The target is a MarR family transcriptional regulator.

Target sequence: MAGTQTTQAATPARPPHKAPPSLLYMVKQVELVVRSRLDELVKPSGITALQYTALTVLERHDGLSAAQLARDSFVTAQSIADLVRSLENRGLIRRERNPRNRRELLILLTDEARTLLEQCAQPVRELEERMVRELTAHQTEQFRTALSKAWQALS

Starting binder sequence: SSEEFEKALTELEQIYIKAERVYEEFEKSYSNSSDSDILSNLKELDNLMSSFIEVLIEIEDSDDEEEKEELLEELREYAEKMKETYEKLEASR

All structures and effects on binding described here are predicted by computation, and none is measured.

## Mutant 1: positions 56 and 57

Changing the binder's L to T at position 56 and I to F at position 57 sharply decreases predicted affinity. In the starting design these second-helix residues make nonpolar contacts, L56 with target A77 and I57 with target A81, V84 and R95. The mutant has no reliable modelled pose. Threonine may cover too little of this surface, or phenylalanine may crowd it. The starting design remains the running best.

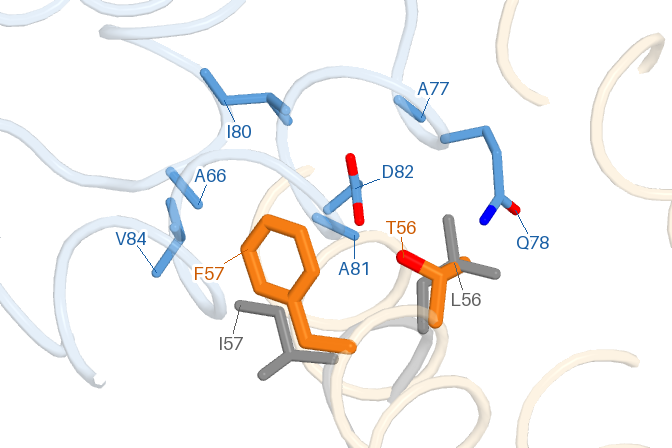
L to T at position 56 and I to F at position 57, overlaid on the earlier pose near target A77, A81 and V84, with old side chains gray, new ones orange and target residues blue. The close-ups each come from a single predicted structure, whose polar contacts are dashed; only those that persist from model to model count as bonds in the text.

## Mutant 2: positions 46 and 54

With D to Q at position 46 and E to Q at position 54, predicted binding is much weaker. Binder D46 and E54 originally form salt bridges with target R71 and R95, respectively, and E54 also rests against target L105. Glutamine can hydrogen bond but carries no charge, so reduced attraction to the arginines may explain why no dependable pose emerges.

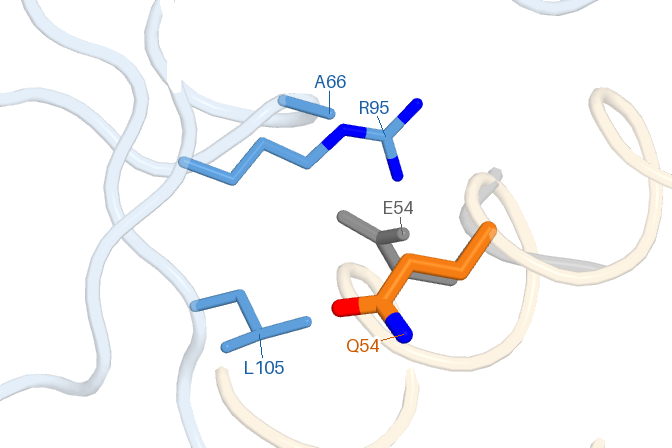
E to Q at position 54, beside target A66, R95 and L105.

## Mutant 3: positions 50 and 60

Predicted affinity decreases steeply for S to Y at position 50 combined with E to Y at position 60. Binder S50 hydrogen bonds to target S65, while binder E60 does so to target Q78 and, through a backbone contact, R85. The mutant cannot be placed with confidence. A bulky ring may fit poorly at either polar site, particularly in the space of a serine.

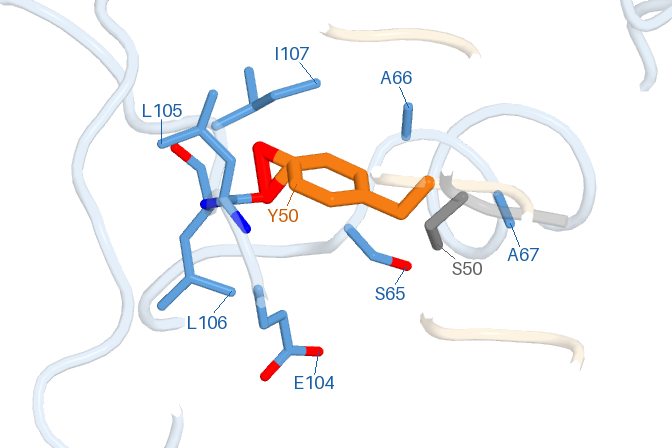
S to Y at position 50, with target S65, A66, A67, E104 and L105.

## Mutant 4: positions 50 and 56

S to D at position 50 and L to K at position 56 make predicted binding far weaker, again without a trustworthy pose. Both mutations add charge at neutral contacts. Aspartate replaces the hydroxyl that bonds to target S65 and may be repelled by nearby target E104, while lysine may suit target A77 less well than leucine does.

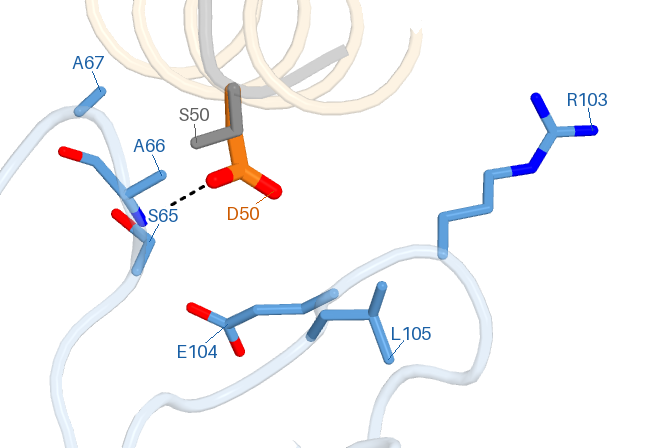
S to D at position 50, near target S65, A67, R103 and E104.

## Mutant 5: positions 13, 23 and 56

Combining E to S at position 13, Y to D at position 23 and L to N at position 56 greatly decreases predicted affinity and leaves the pose uncertain. On the binder's first helix, E13 only grazes target Q78, but Y23 lies against target R71, a contact that needs the ring's reach. Every polar replacement of binder L56 so far accompanies a large loss, suggesting a preference for a nonpolar side chain, although none occurs alone.

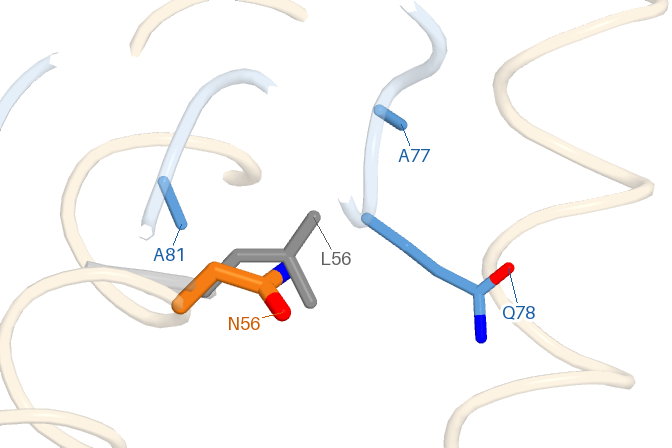
L to N at position 56, facing target A77, Q78 and A81.

## Mutant 6: positions 47, 49 and 60

With N to D at position 47, M to E at position 49 and E to K at position 60, predicted affinity increases. Binder E60 sits near the like charge of target D82, whereas K60 forms a salt bridge with it, keeps the hydrogen bonds to Q78 and R85, and packs along A81, D82 and R85. Binder E49 pairs with target R71, which methionine hardly reaches. Binder D47 replaces a marginal contact with a potentially unfavorable approach to target E104.

Elsewhere, binder E13 gains a hydrogen bond to the backbone of target Q78, and binder E20 a salt bridge with R71. Better charge matching probably drives the gain, though no single mutation can be credited. This mutant becomes the running best.

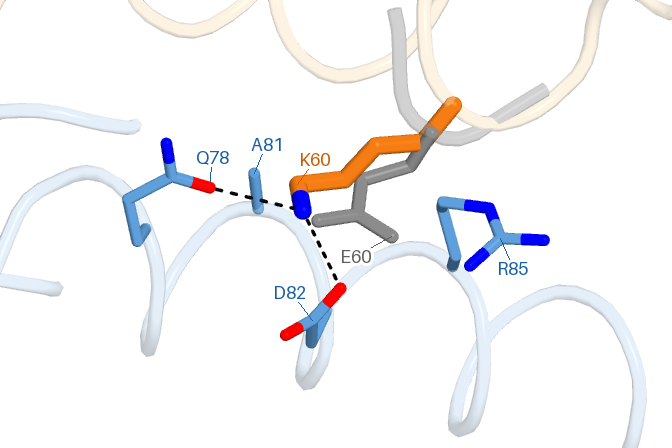
E to K at position 60, among target Q78, A81, D82 and R85.

## Mutant 7: positions 50 and 51

S to N at position 50 and S to E at position 51 give stronger predicted binding. Binder N50 preserves the hydrogen bonds to target S65 and the A67 backbone and adds one to the A66 backbone, as suits a small, neutral amide. Binder S51 scarcely reaches target R103, but E51 lies along it and forms a salt bridge, and binder D47 now packs there too. These gains appear to outweigh the lost packing of binder I57 and K60 on target R85. Both mutations join the running best.

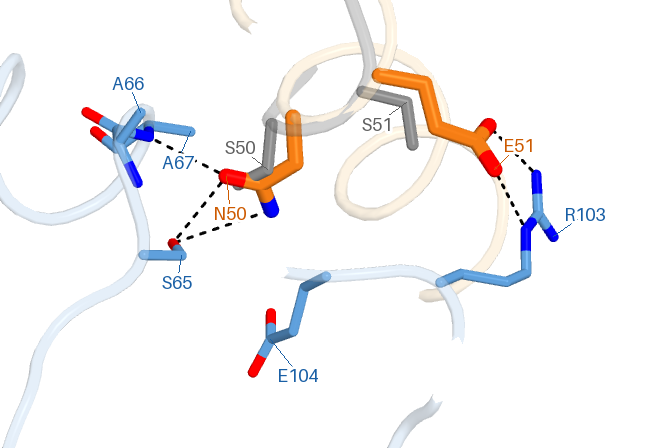
S to N at position 50 and S to E at position 51, with target S65, A66, A67 and R103.

## Mutant 8: positions 20 and 61

Predicted affinity increases with E to D at position 20 and D to A at position 61. The shorter binder D20 keeps the salt bridge with target R71 but no longer packs against it. Binder D61, by now only packing on target R85, gives way to an alanine that does the same. The contacts do not explain the gain, although alanine generally favors a helix more than aspartate does. This mutant is the new running best.

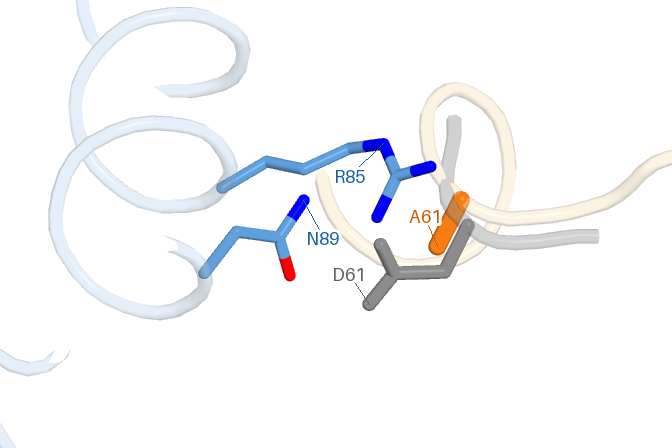
D to A at position 61, next to target R85 and N89.

## Mutant 9: positions 38 and 46

I to V at position 38 and D to N at position 46 leave predicted affinity about the same. Binder position 38 makes no lasting target contact with either side chain. Binder N46 trades a salt bridge with target R71 for a hydrogen bond, but also escapes the like charge of target E104, and these effects may cancel. Binder E13 picks up a hydrogen bond to target T76. The running best stays as it is.

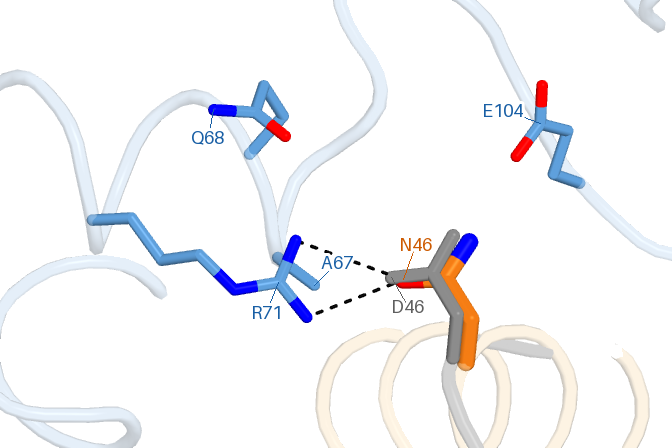
D to N at position 46, near target R71 and E104.

## Mutant 10: positions 52, 53 and 61

Predicted binding is far weaker after F to L at position 52, I to R at position 53 and A to G at position 61, with no credible pose. Binder I53 nests among target A66, A67, A77 and I80, a nonpolar patch that probably cannot accommodate a long, charged arginine. Glycine also removes the methyl group touching target R85 and may loosen the helix. Binder F52 only brushes target A77, though it could matter to the fold.

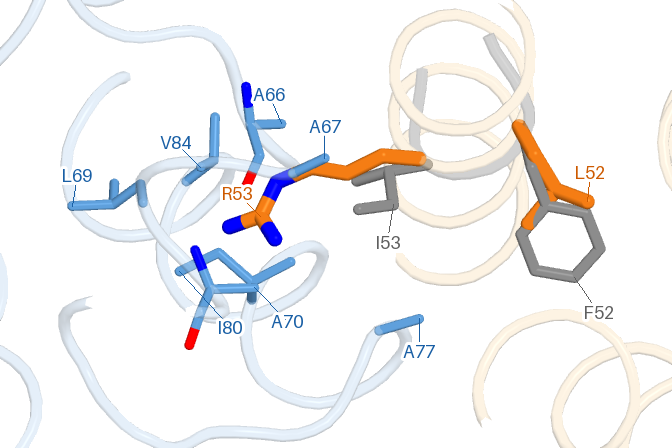
I to R at position 53 and F to L at position 52, overlaid on the earlier pose near target A66, A67, A77 and I80.

## Mutant 11: positions 51 and 57

Reverting E to S at position 51 while changing I to V at position 57 decreases predicted affinity by a wide margin. Binder S51 loses the salt bridge and packing with target R103. Binder V57 still touches target A81 and V84 but falls short of R95. Both shortened side chains give up contacts, so either may contribute.

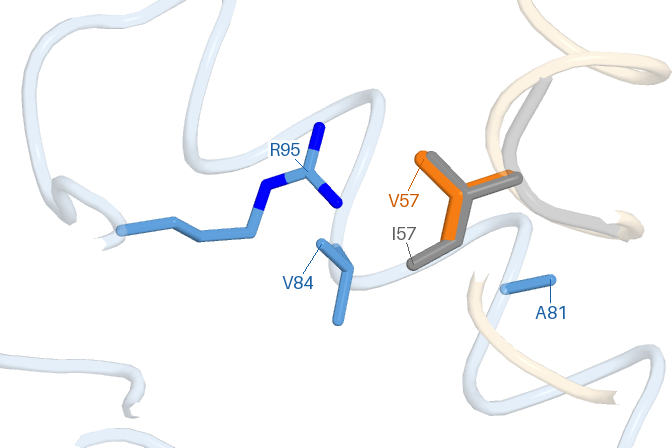
I to V at position 57, facing target A81, V84 and R95.

## Mutant 12: positions 13 and 46

For E to D at position 13 with D to N at position 46, predicted binding is essentially unchanged. Binder E13 hydrogen bonds to target Q78 and the backbone of A77 and Q78, which D13 barely reaches. Binder N46 again hydrogen bonds to target R71. Binder E54 exchanges its salt bridge with target R95 for a hydrogen bond to the L105 backbone. The bonds made by E13 thus seem dispensable here, and the running best is retained.

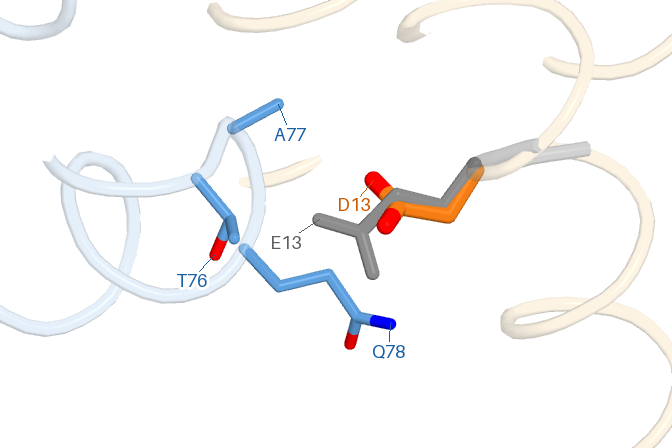
E to D at position 13, beside target T76, A77 and Q78.

## Mutant 13: positions 13, 16 and 49

E to L at position 13, Y to F at position 16 and E to W at position 49 produce a large decrease in predicted affinity. Binder L13 loses touch with the target, while F16 keeps tyrosine's packing on target A77. Binder W49 abandons the salt bridge with target R71 and leans on A67 instead. The interface also shifts, with binder L56 moving from target A77 and Q78 to A81, and binder E54 from target R95 to R97 and the L105 backbone. Given the previous tolerance at position 13, tryptophan is a plausible but unproven cause.

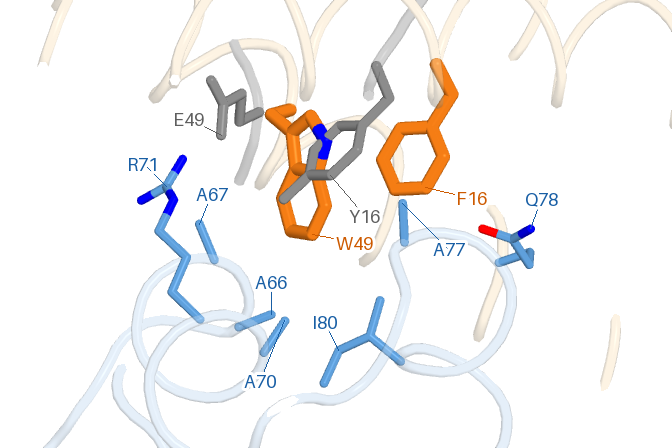
E to W at position 49 and Y to F at position 16, with target A67, R71 and A77.

## Mutant 14: positions 48, 51 and 54

Predicted binding is weaker with L to W at position 48, E to R at position 51 and E to D at position 54. Binder R51 still packs on target R103 but now brings a like charge, and binder E44 and D47 lose their salt bridges to that arginine as well. Binder D54 keeps contact with target L105 but not the salt bridge with R95. Binder W48 loses leucine's slight contact with R103. Disrupted charge pairing is the likeliest explanation.

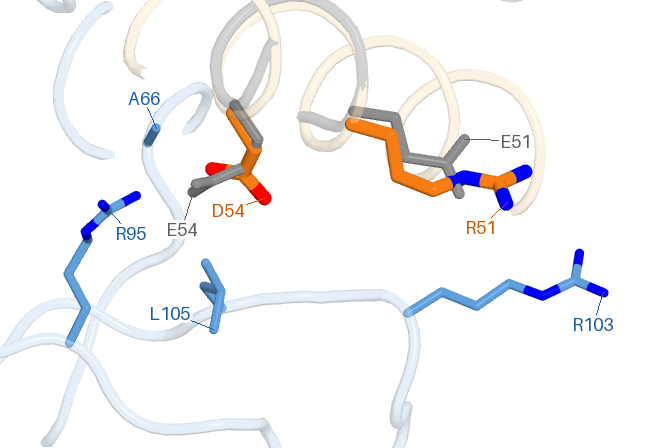
E to D at position 54 and E to R at position 51, near target R95, R103 and L105.

## Mutant 15: positions 9 and 54

Pairing L to F at position 9 with E to K at position 54 decreases predicted affinity severely, and no convincing pose is found. Binder L9 is peripheral, just skimming target Q78. The charge reversal is the more likely cause, since it replaces binder E54's salt bridge to target R95 with a positive group in an arginine-rich area.

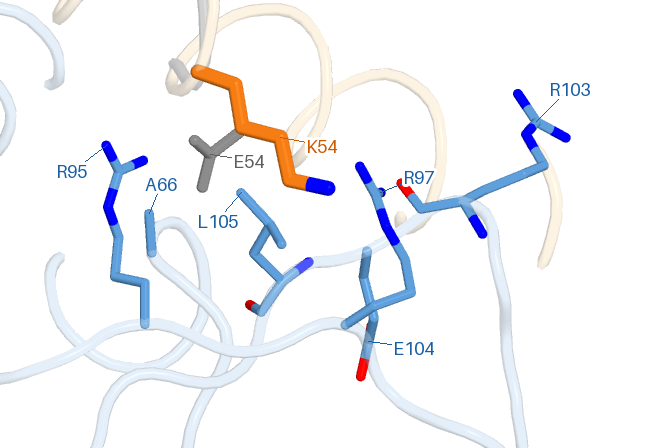
E to K at position 54, overlaid on the earlier pose among target R95, R97, R103 and L105.

## Mutant 16: positions 44 and 53

E to D at position 44 together with I to L at position 53 gives weaker predicted binding. The shorter binder D44 loses the salt bridge with target R103, and binder D47 stops packing there. Binder L53 touches the same target residues as isoleucine, but its neighbors adjust: I57 leaves target R95, while E13, N50 and L56 gain packing on target A77, A67 and A81, respectively. The loss may reflect a looser hold on R103, leucine's different shape, or both.

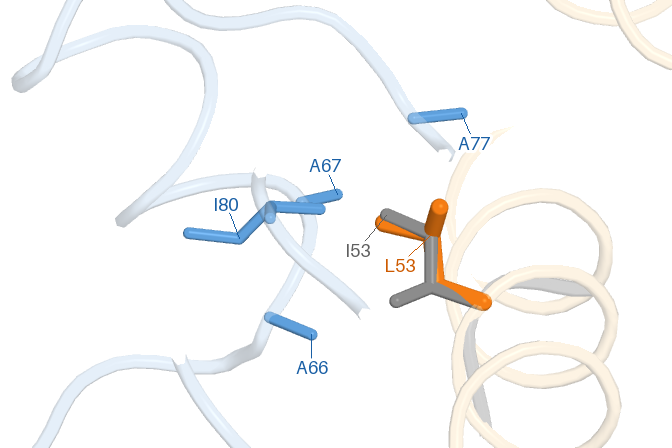
I to L at position 53, against target A66, A67, A77 and I80.

## Mutant 17: positions 9 and 20

With L to R at position 9 and D to S at position 20, predicted affinity decreases. Binder R9 gains a hydrogen bond to target Q78, and binder K60 now packs there, but binder E13 loses its bonds to the backbone of target A77 and Q78. Binder S20 hardly contacts target R71, and the missing salt bridge probably costs more than the new contacts supply.

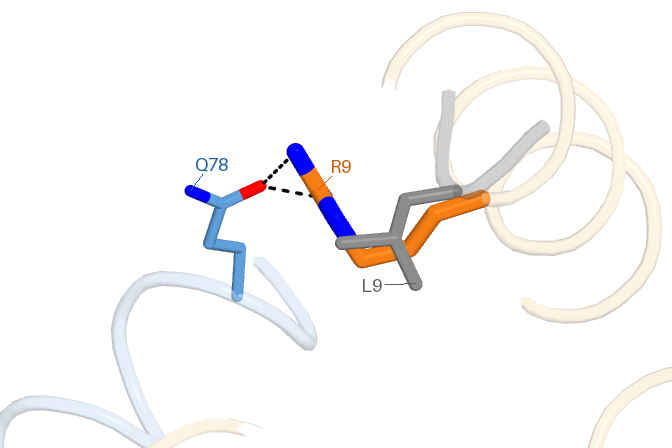
L to R at position 9, beside target Q78.

## The final design and the target's preferences

Mutant 8 is the best design overall, with far stronger predicted binding than the start and a confidently modelled interface. It carries D20, D47, E49, N50, E51, K60 and A61.

Final binder sequence: SSEEFEKALTELEQIYIKADRVYEEFEKSYSNSSDSDILSNLKELDDLENEFIEVLIEIKASDDEEEKEELLEELREYAEKMKETYEKLEASR

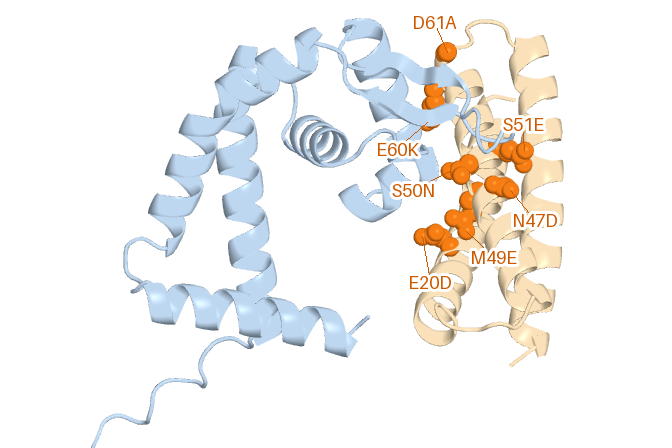
The whole final complex, with the target pale blue, the binder pale orange and side chains that differ from the start as orange spheres.

The predictions favor a nonpolar center on the binder's second helix, with I53 against target A66, A67, A77 and I80, L56 against A77, and I57 against A81, V84 and R95. From the first helix, binder Y16 and Y23 add aromatic packing on target A77 and R71. Binder position 50 suits a small, neutral hydrogen bonder such as asparagine, and alanine suffices at position 61.

Around this center, the predictions favor complementary charges. Binder D20 and E49 pair with target R71, binder E44, D47 and E51 with R103, and binder E54 with R95, while binder K60 answers the acidic target D82. Binder positions 13, 38 and 46 tolerate the conservative changes tried.

Because mutations are always combined, the cautions for individual positions are inferences. The predictions argue against polar or resized residues in the nonpolar center, bulky rings at positions 49, 50 and 60, shortened acids at 44 and 54, loss of the acid at 20, and positive charges facing target R95 or R103.